# Side-chain changes in a minibinder against an Agaricomycetes effector protein

A proline in a long loop is the landmark of this site on the target, an effector protein from Agaricomycetes incertae sedis. The site also includes a hydrophobic patch and a short, charged loop. All structures and binding outcomes described here were computed, and none was measured in an assay.

Target sequence: MFSLTSSQAKSEMPPKSKSNPQELVKAFVNIAPAATYTFDGDRDSDSAQLCRRERGKPEQCIQVSMQAKKLFETMQNMGYFCQLPFDPSQTHMECTRISK

Starting binder, 85 residues: PSEEERNEMKLVSILGGLMMRRFVAILQGRIDKKLLKKIKRKVKENLEMMFPESMYPLIDKLVEEVFGIVDKFLKKVKAARGENN

In silico complex, binder last:
Amino acid sequence: MFSLTSSQAKSEMPPKSKSNPQELVKAFVNIAPAATYTFDGDRDSDSAQLCRRERGKPEQCIQVSMQAKKLFETMQNMGYFCQLPFDPSQTHMECTRISK
Amino acid sequence: PSEEERNEMKLVSILGGLMMRRFVAILQGRIDKKLLKKIKRKVKENLEMMFPESMYPLIDKLVEEVFGIVDKFLKKVKAARGENN
């Protein structure tokens, strides 16, 4: 959404990033499907943060207008396996694509 | 085994593995009491995303038990070090 309006939507075309957060997630993941993705968000929140983690690159994150449970399901539907983080001091979920 | 039994075995396996890694992190000084409380809450919430609602009472019970053990371990490590070397 936005998102994009000019001052809230800007005069460049507000992308069709309309209110379909599943498409936003799909587009974000499709940029680098082999990367590790992490997400974090409170269970009751209407938004969650999804981050792409690639070796040698800075982490890039987007905010998505969906609850963490829905984001979990969305990632699974795209073939990602999401699990608790290996580092026991972290609180996010880690998602990797199930190979072949 | 039934689907319920598989879910239970999967949950126990996940929590057991996480417990061992938390012991190591405590020995390394990477987890304190405040962080452990936050981790416990987030682990419960994340497990609820991974399992059906019928498992939530078991998740709650096992998370309380596992993190009770981890908390006792943290206290023992701190007592044995007399604080922070």

In the starting model, the binder's first helix met that proline, target Pro88. Its second helix crossed the target's hydrophobic patch (Phe39, Phe72, Leu84 and Met93) and formed salt bridges with target Asp40, Asp42 and Arg43. Each variant was made from, and compared with, the best design so far, called the parent. All changes were in the binder.

## 1. Ala25Phe/Lys42Ile/Met50Gly

The reading on Ala25Phe/Lys42Ile/Met50Gly was a predicted loss in affinity. In the parent, Ala25 rested on target Pro88, Lys42 paired with target Asp40, and Met50 lay against target Phe72 and Met93. The variant could not be placed reliably. Added bulk, a lost charge or a helix-weakening glycine could each have contributed.

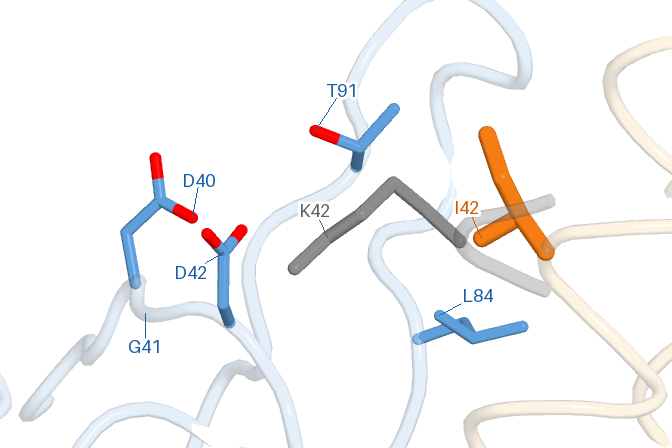
Lys42Ile near target Asp40, Gly41 and Thr91, with the old side chain gray, the new one orange and target residues blue. These views use one predicted model apiece and draw its polar contacts as dashes; the text follows the consensus of the predictions, so the two can differ.

## 2. Glu45Lys

The Glu45Lys variant showed poorer predicted binding. Glu45, in the second helix, sat near the like charge of target Asp42, so lysine might have seemed a better match, yet no dependable binding mode emerged. One possibility is that the neighboring target Arg43 disfavored a positive charge here.

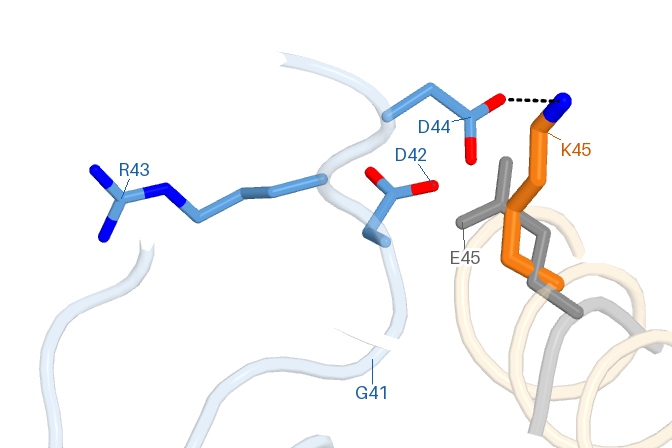
Glu45Lys beside target Asp42, Arg43 and Asp44.

## 3. Arg21Gln

Arg21Gln reduced modelled target engagement relative to the parent. From the first helix, Arg21 had hydrogen-bonded to the backbone of target Phe86 and lain against Phe86 and Pro88. With glutamine, the binder's placement was uncertain, perhaps because the shorter, neutral side chain could not supply both interactions.

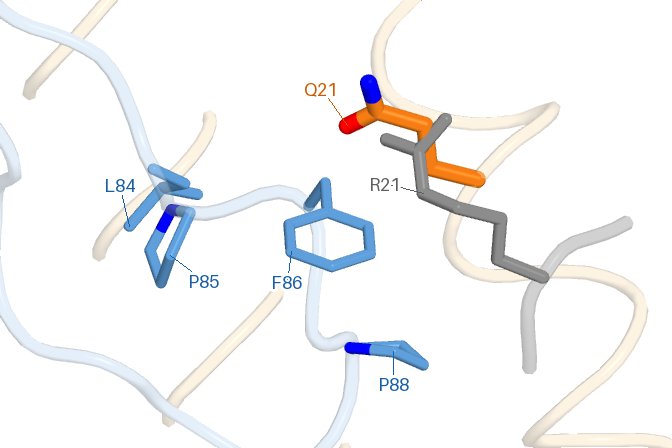
Arg21Gln beside target Phe86 and Pro88.

## 4. Ile31Met/Ile39Leu/Lys42Ala

For Ile31Met/Ile39Leu/Lys42Ala, the prediction was a loss in affinity. Binder Ile31, in a loop, had grazed target Pro88, while Ile39 rested on target Ser89. Alanine could not reproduce the Lys42 salt bridge or its hydrogen bond to the target Gly41 backbone. That was a plausible cause, but the changes came together and gave no trustworthy complex.

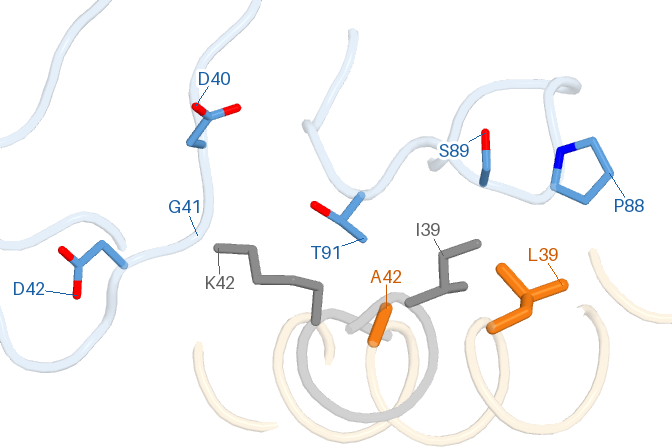
Lys42Ala and Ile39Leu near target Asp40, Gly41, Ser89 and Thr91.

## 5. Leu35Ser/Lys38Ser/Met49Phe

The Leu35Ser/Lys38Ser/Met49Phe variant showed weaker computed binding. Along the parent's second helix, Leu35 brushed target Ser89, Lys38 leaned on target Thr91, and Met49 nestled among target Phe39, Ala68, Lys69, Phe72 and Met93. The new arrangement was unresolved. A rigid ring may have fitted that pocket less well than flexible methionine, although the serines could also have been responsible.

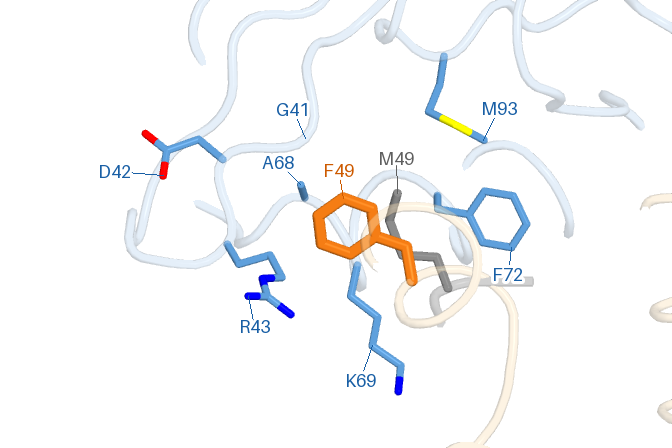
Met49Phe near target Ala68, Lys69, Phe72 and Met93.

## 6. Met19Lys

Met19Lys greatly improved predicted engagement, and this variant became the parent. Neither side chain at this first-helix position made steady contact with the target, although binder Ile31 now settled against target Ser89. The effect was presumably indirect, since the contacts hardly accounted for its size.

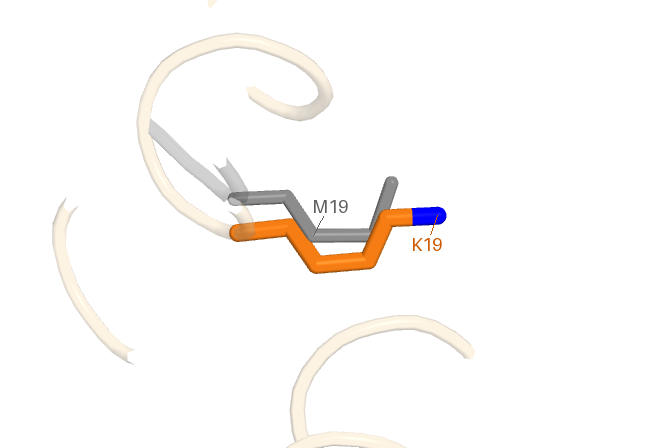
Met19Lys, with no target residue close enough to be drawn.

## 7. Lys42Arg

The reading on Lys42Arg was a large loss in predicted affinity. Arginine kept the salt bridge to target Asp40, the hydrogen bond to the Gly41 backbone and the contact with Thr91. Elsewhere, binder Ala25 gained packing against target Pro88, while binder Ile31 lost its hold on target Ser89. The bulkier charged group may have shifted the binder, but the local contacts did not explain the loss.

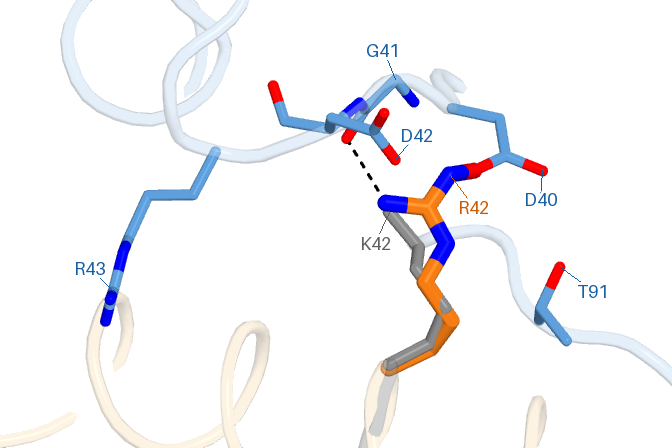
Lys42Arg beside target Asp40, Gly41 and Thr91.

## 8. Leu18Trp/Arg21Leu/Tyr56Ser

The Leu18Trp/Arg21Leu/Tyr56Ser variant showed poorer modelled binding. Binder Leu18 had rested on target Leu84, and tryptophan reached Pro88 as well. Leucine at position 21 retained target Pro88 but gave up both the hydrogen bond and the packing with Phe86. In the third helix, Ser56 lost tyrosine's faint contact with target Lys69. A cost from removing Arg21 would agree with variant 3, though it was not isolated here.

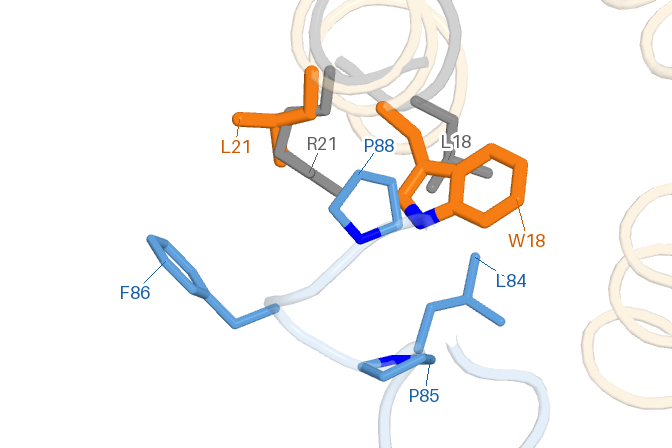
Leu18Trp and Arg21Leu near target Leu84, Phe86 and Pro88.

## 9. Arg30Asn/Leu35Phe/Met50Phe

Arg30Asn/Leu35Phe/Met50Phe sharply reduced computed engagement. Arg30, in the binder's loop, had formed a salt bridge with target Asp87 that neutral asparagine could not replace. The phenylalanines added bulk where Leu35 had skimmed target Ser89 and Met50 had met target Phe72 and Met93. Without a reliable complex, lost charge and crowding both remained possible explanations.

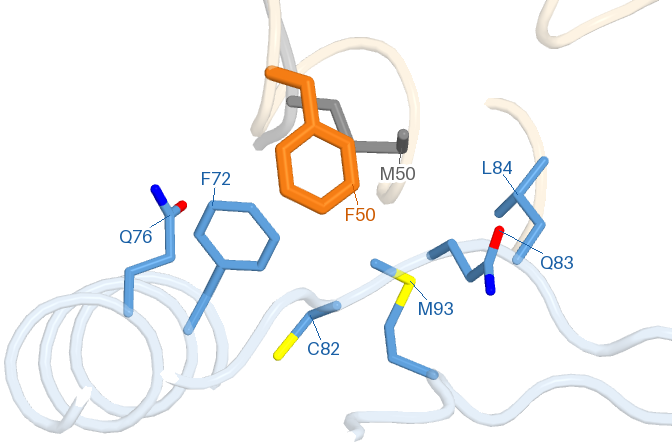
Met50Phe, laid onto the earlier design's pose, near target Phe72, Gln83 and Met93.

## 10. Met49Gln

For Met49Gln, the prediction was a large loss in affinity, with no well-defined bound arrangement. Glutamine is close to methionine in size, but its amide is costly to bury among groups such as target Phe39, Phe72 and Met93. This single change suggested that the pocket favored a nonpolar occupant.

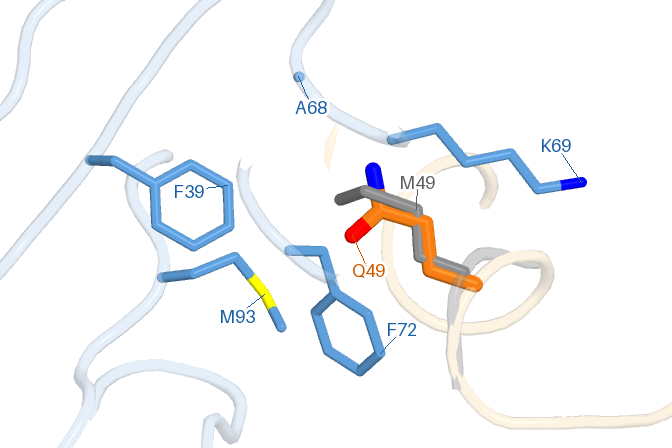
Met49Gln, laid onto the earlier design's pose, among target Phe39, Ala68, Lys69, Phe72 and Met93.

## 11. Val43Thr

The Val43Thr variant showed better predicted binding and became the parent. Valine and the similarly shaped threonine both only grazed target Leu84 from the second helix, but binder Ile14 now packed against that leucine. A small adjustment between the helices may have helped, as the new hydroxyl had no evident partner on the target.

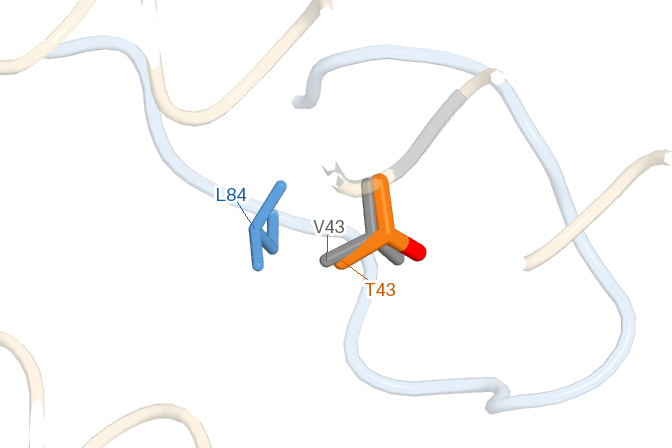
Val43Thr beside target Leu84.

## 12. Glu4Lys/Val12Gly/Arg22Met

Glu4Lys/Val12Gly/Arg22Met greatly improved modelled engagement, and all three first-helix changes were carried forward. Positions 4 and 12 had no persistent target contact before or after. Met22 lay against target Pro88, as arginine had, and binder Leu18 shifted its packing from target Leu84 to Pro88. More hydrophobic surroundings may have suited the proline ring, but this variant alone could not apportion the credit.

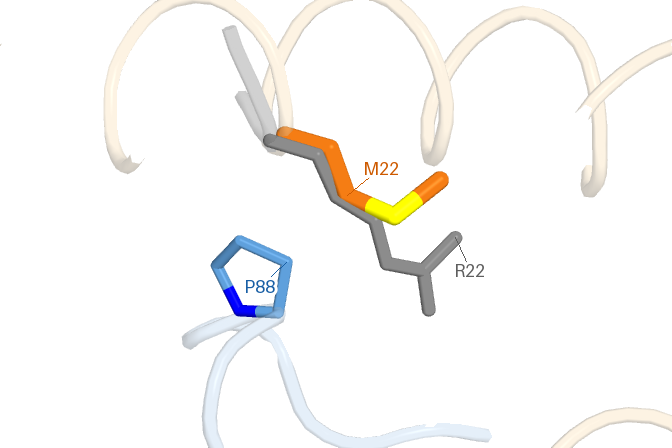
Arg22Met beside target Pro88.

## 13. Met22Arg

The reading on the reversion Met22Arg was a large loss in computed affinity. Arginine still lay against target Pro88 and even added a hydrogen bond to its backbone, but binder Leu18 lost its packing there. With Lys4 and Gly12 retained, the comparison isolated the value of Met22. Nonpolar coverage of the proline apparently mattered more than the extra hydrogen bond.

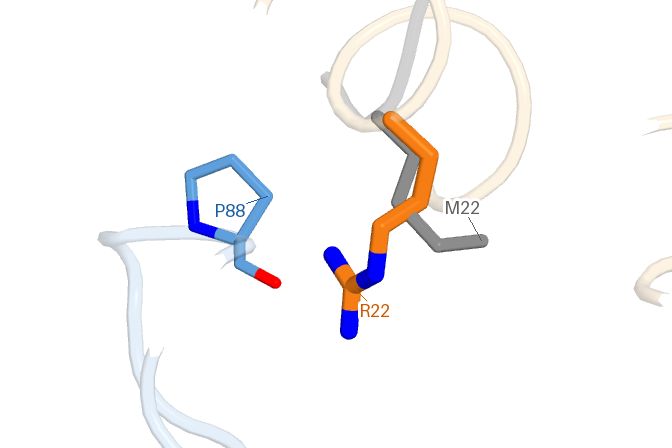
Met22Arg beside target Pro88.

## 14. Arg21Glu/Ala25Glu/Lys42Phe

The Arg21Glu/Ala25Glu/Lys42Phe variant showed much poorer predicted binding and could not be positioned with confidence. It removed the side chains that had bonded to target Phe86, Asp40 and Gly41, and put a charge where Ala25 had lightly touched target Pro88. The glutamates might also have been repelled by target Asp87, although no single cause could be assigned.

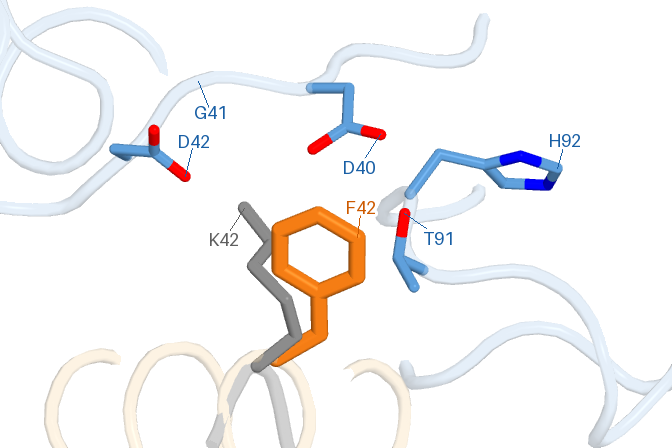
Lys42Phe, laid onto the earlier design's pose, near target Asp40, Gly41 and Thr91.

## 15. Leu18Met

Leu18Met left modelled engagement comparable to the parent and was not kept. Leucine had packed against target Pro88, whereas methionine only brushed Leu84 and Pro88. The position seemed to tolerate either of these similarly sized nonpolar side chains.

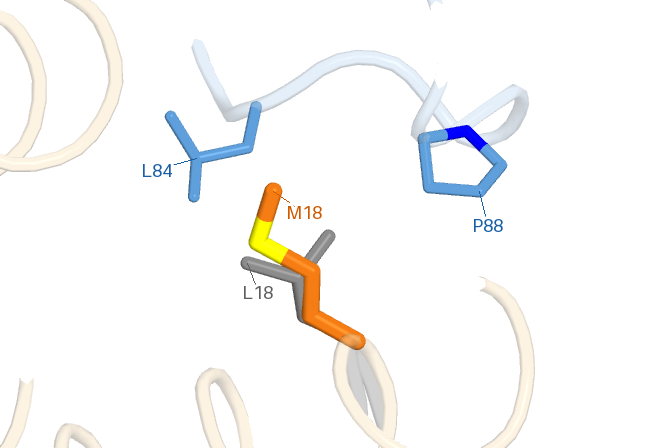
Leu18Met near target Leu84 and Pro88.

## 16. Ala79Lys

For Ala79Lys, the prediction was no real difference in affinity, and the parent was retained. Neither residue at this third-helix position engaged the target steadily, which probably explained the tolerance of an added charge.

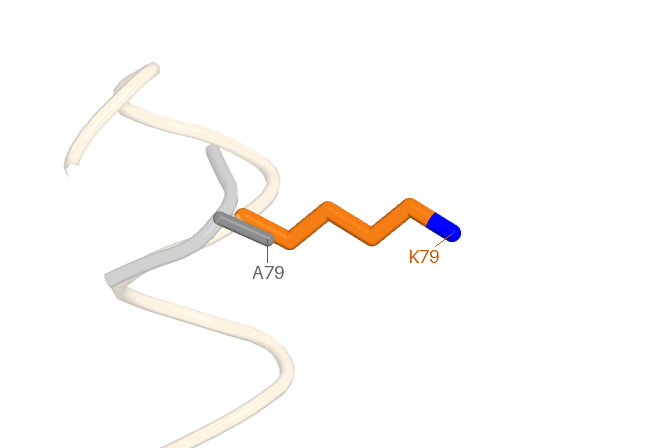
Ala79Lys, with no target residue near enough to be shown.

## The final design and the target's preferences

The best design overall was variant 12, which carried Glu4Lys/Val12Gly/Met19Lys/Arg22Met/Val43Thr. Its predicted binding was far better than that of the starting design, and its interface was modelled with confidence.

Final sequence: PSEKERNEMKLGSILGGLKMRMFVAILQGRIDKKLLKKIKRKTKENLEMMFPESMYPLIDKLVEEVFGIVDKFLKKVKAARGENN

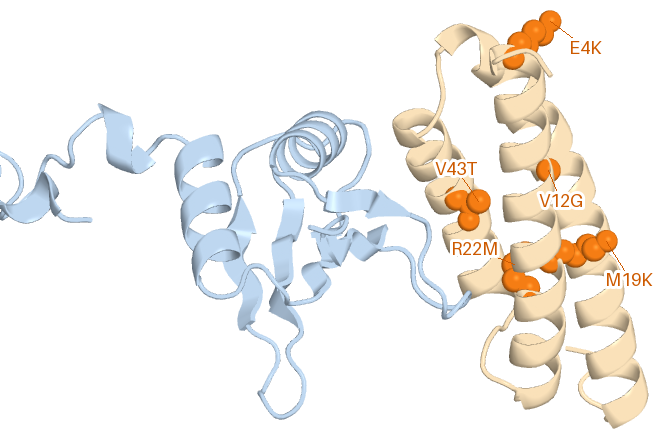
The whole final complex, with the target pale blue, the binder pale orange and side chains that differ from the start shown as orange spheres.

At the target's long loop, the predictions favored nonpolar cover for Pro88, with methionine at binder position 22 and leucine or methionine at 18. They also favored keeping binder Arg21, which reached the target Phe86 backbone. At the hydrophobic patch, the preferred design used binder Met49 and Met50, supported by Ile14, Asn46 and Leu47. Its salt bridges joined binder Arg30, Arg41, Lys42 and Glu48 to target Asp87, Asp42, Asp40 and Arg43, respectively, although of these only Lys42 was changed alone. Binder Lys19 and Thr43 were favored despite little or no direct contact.

The single changes to avoid, according to the predictions, were glutamine at binder position 21 or 49, arginine at 22 or 42, and lysine at 45. Phenylalanine at 49 or 50 was disfavored too, but was tried only alongside other changes. Overall, the models favored flexible nonpolar side chains against the proline and the hydrophobic patch, bordered by closely fitted charged residues.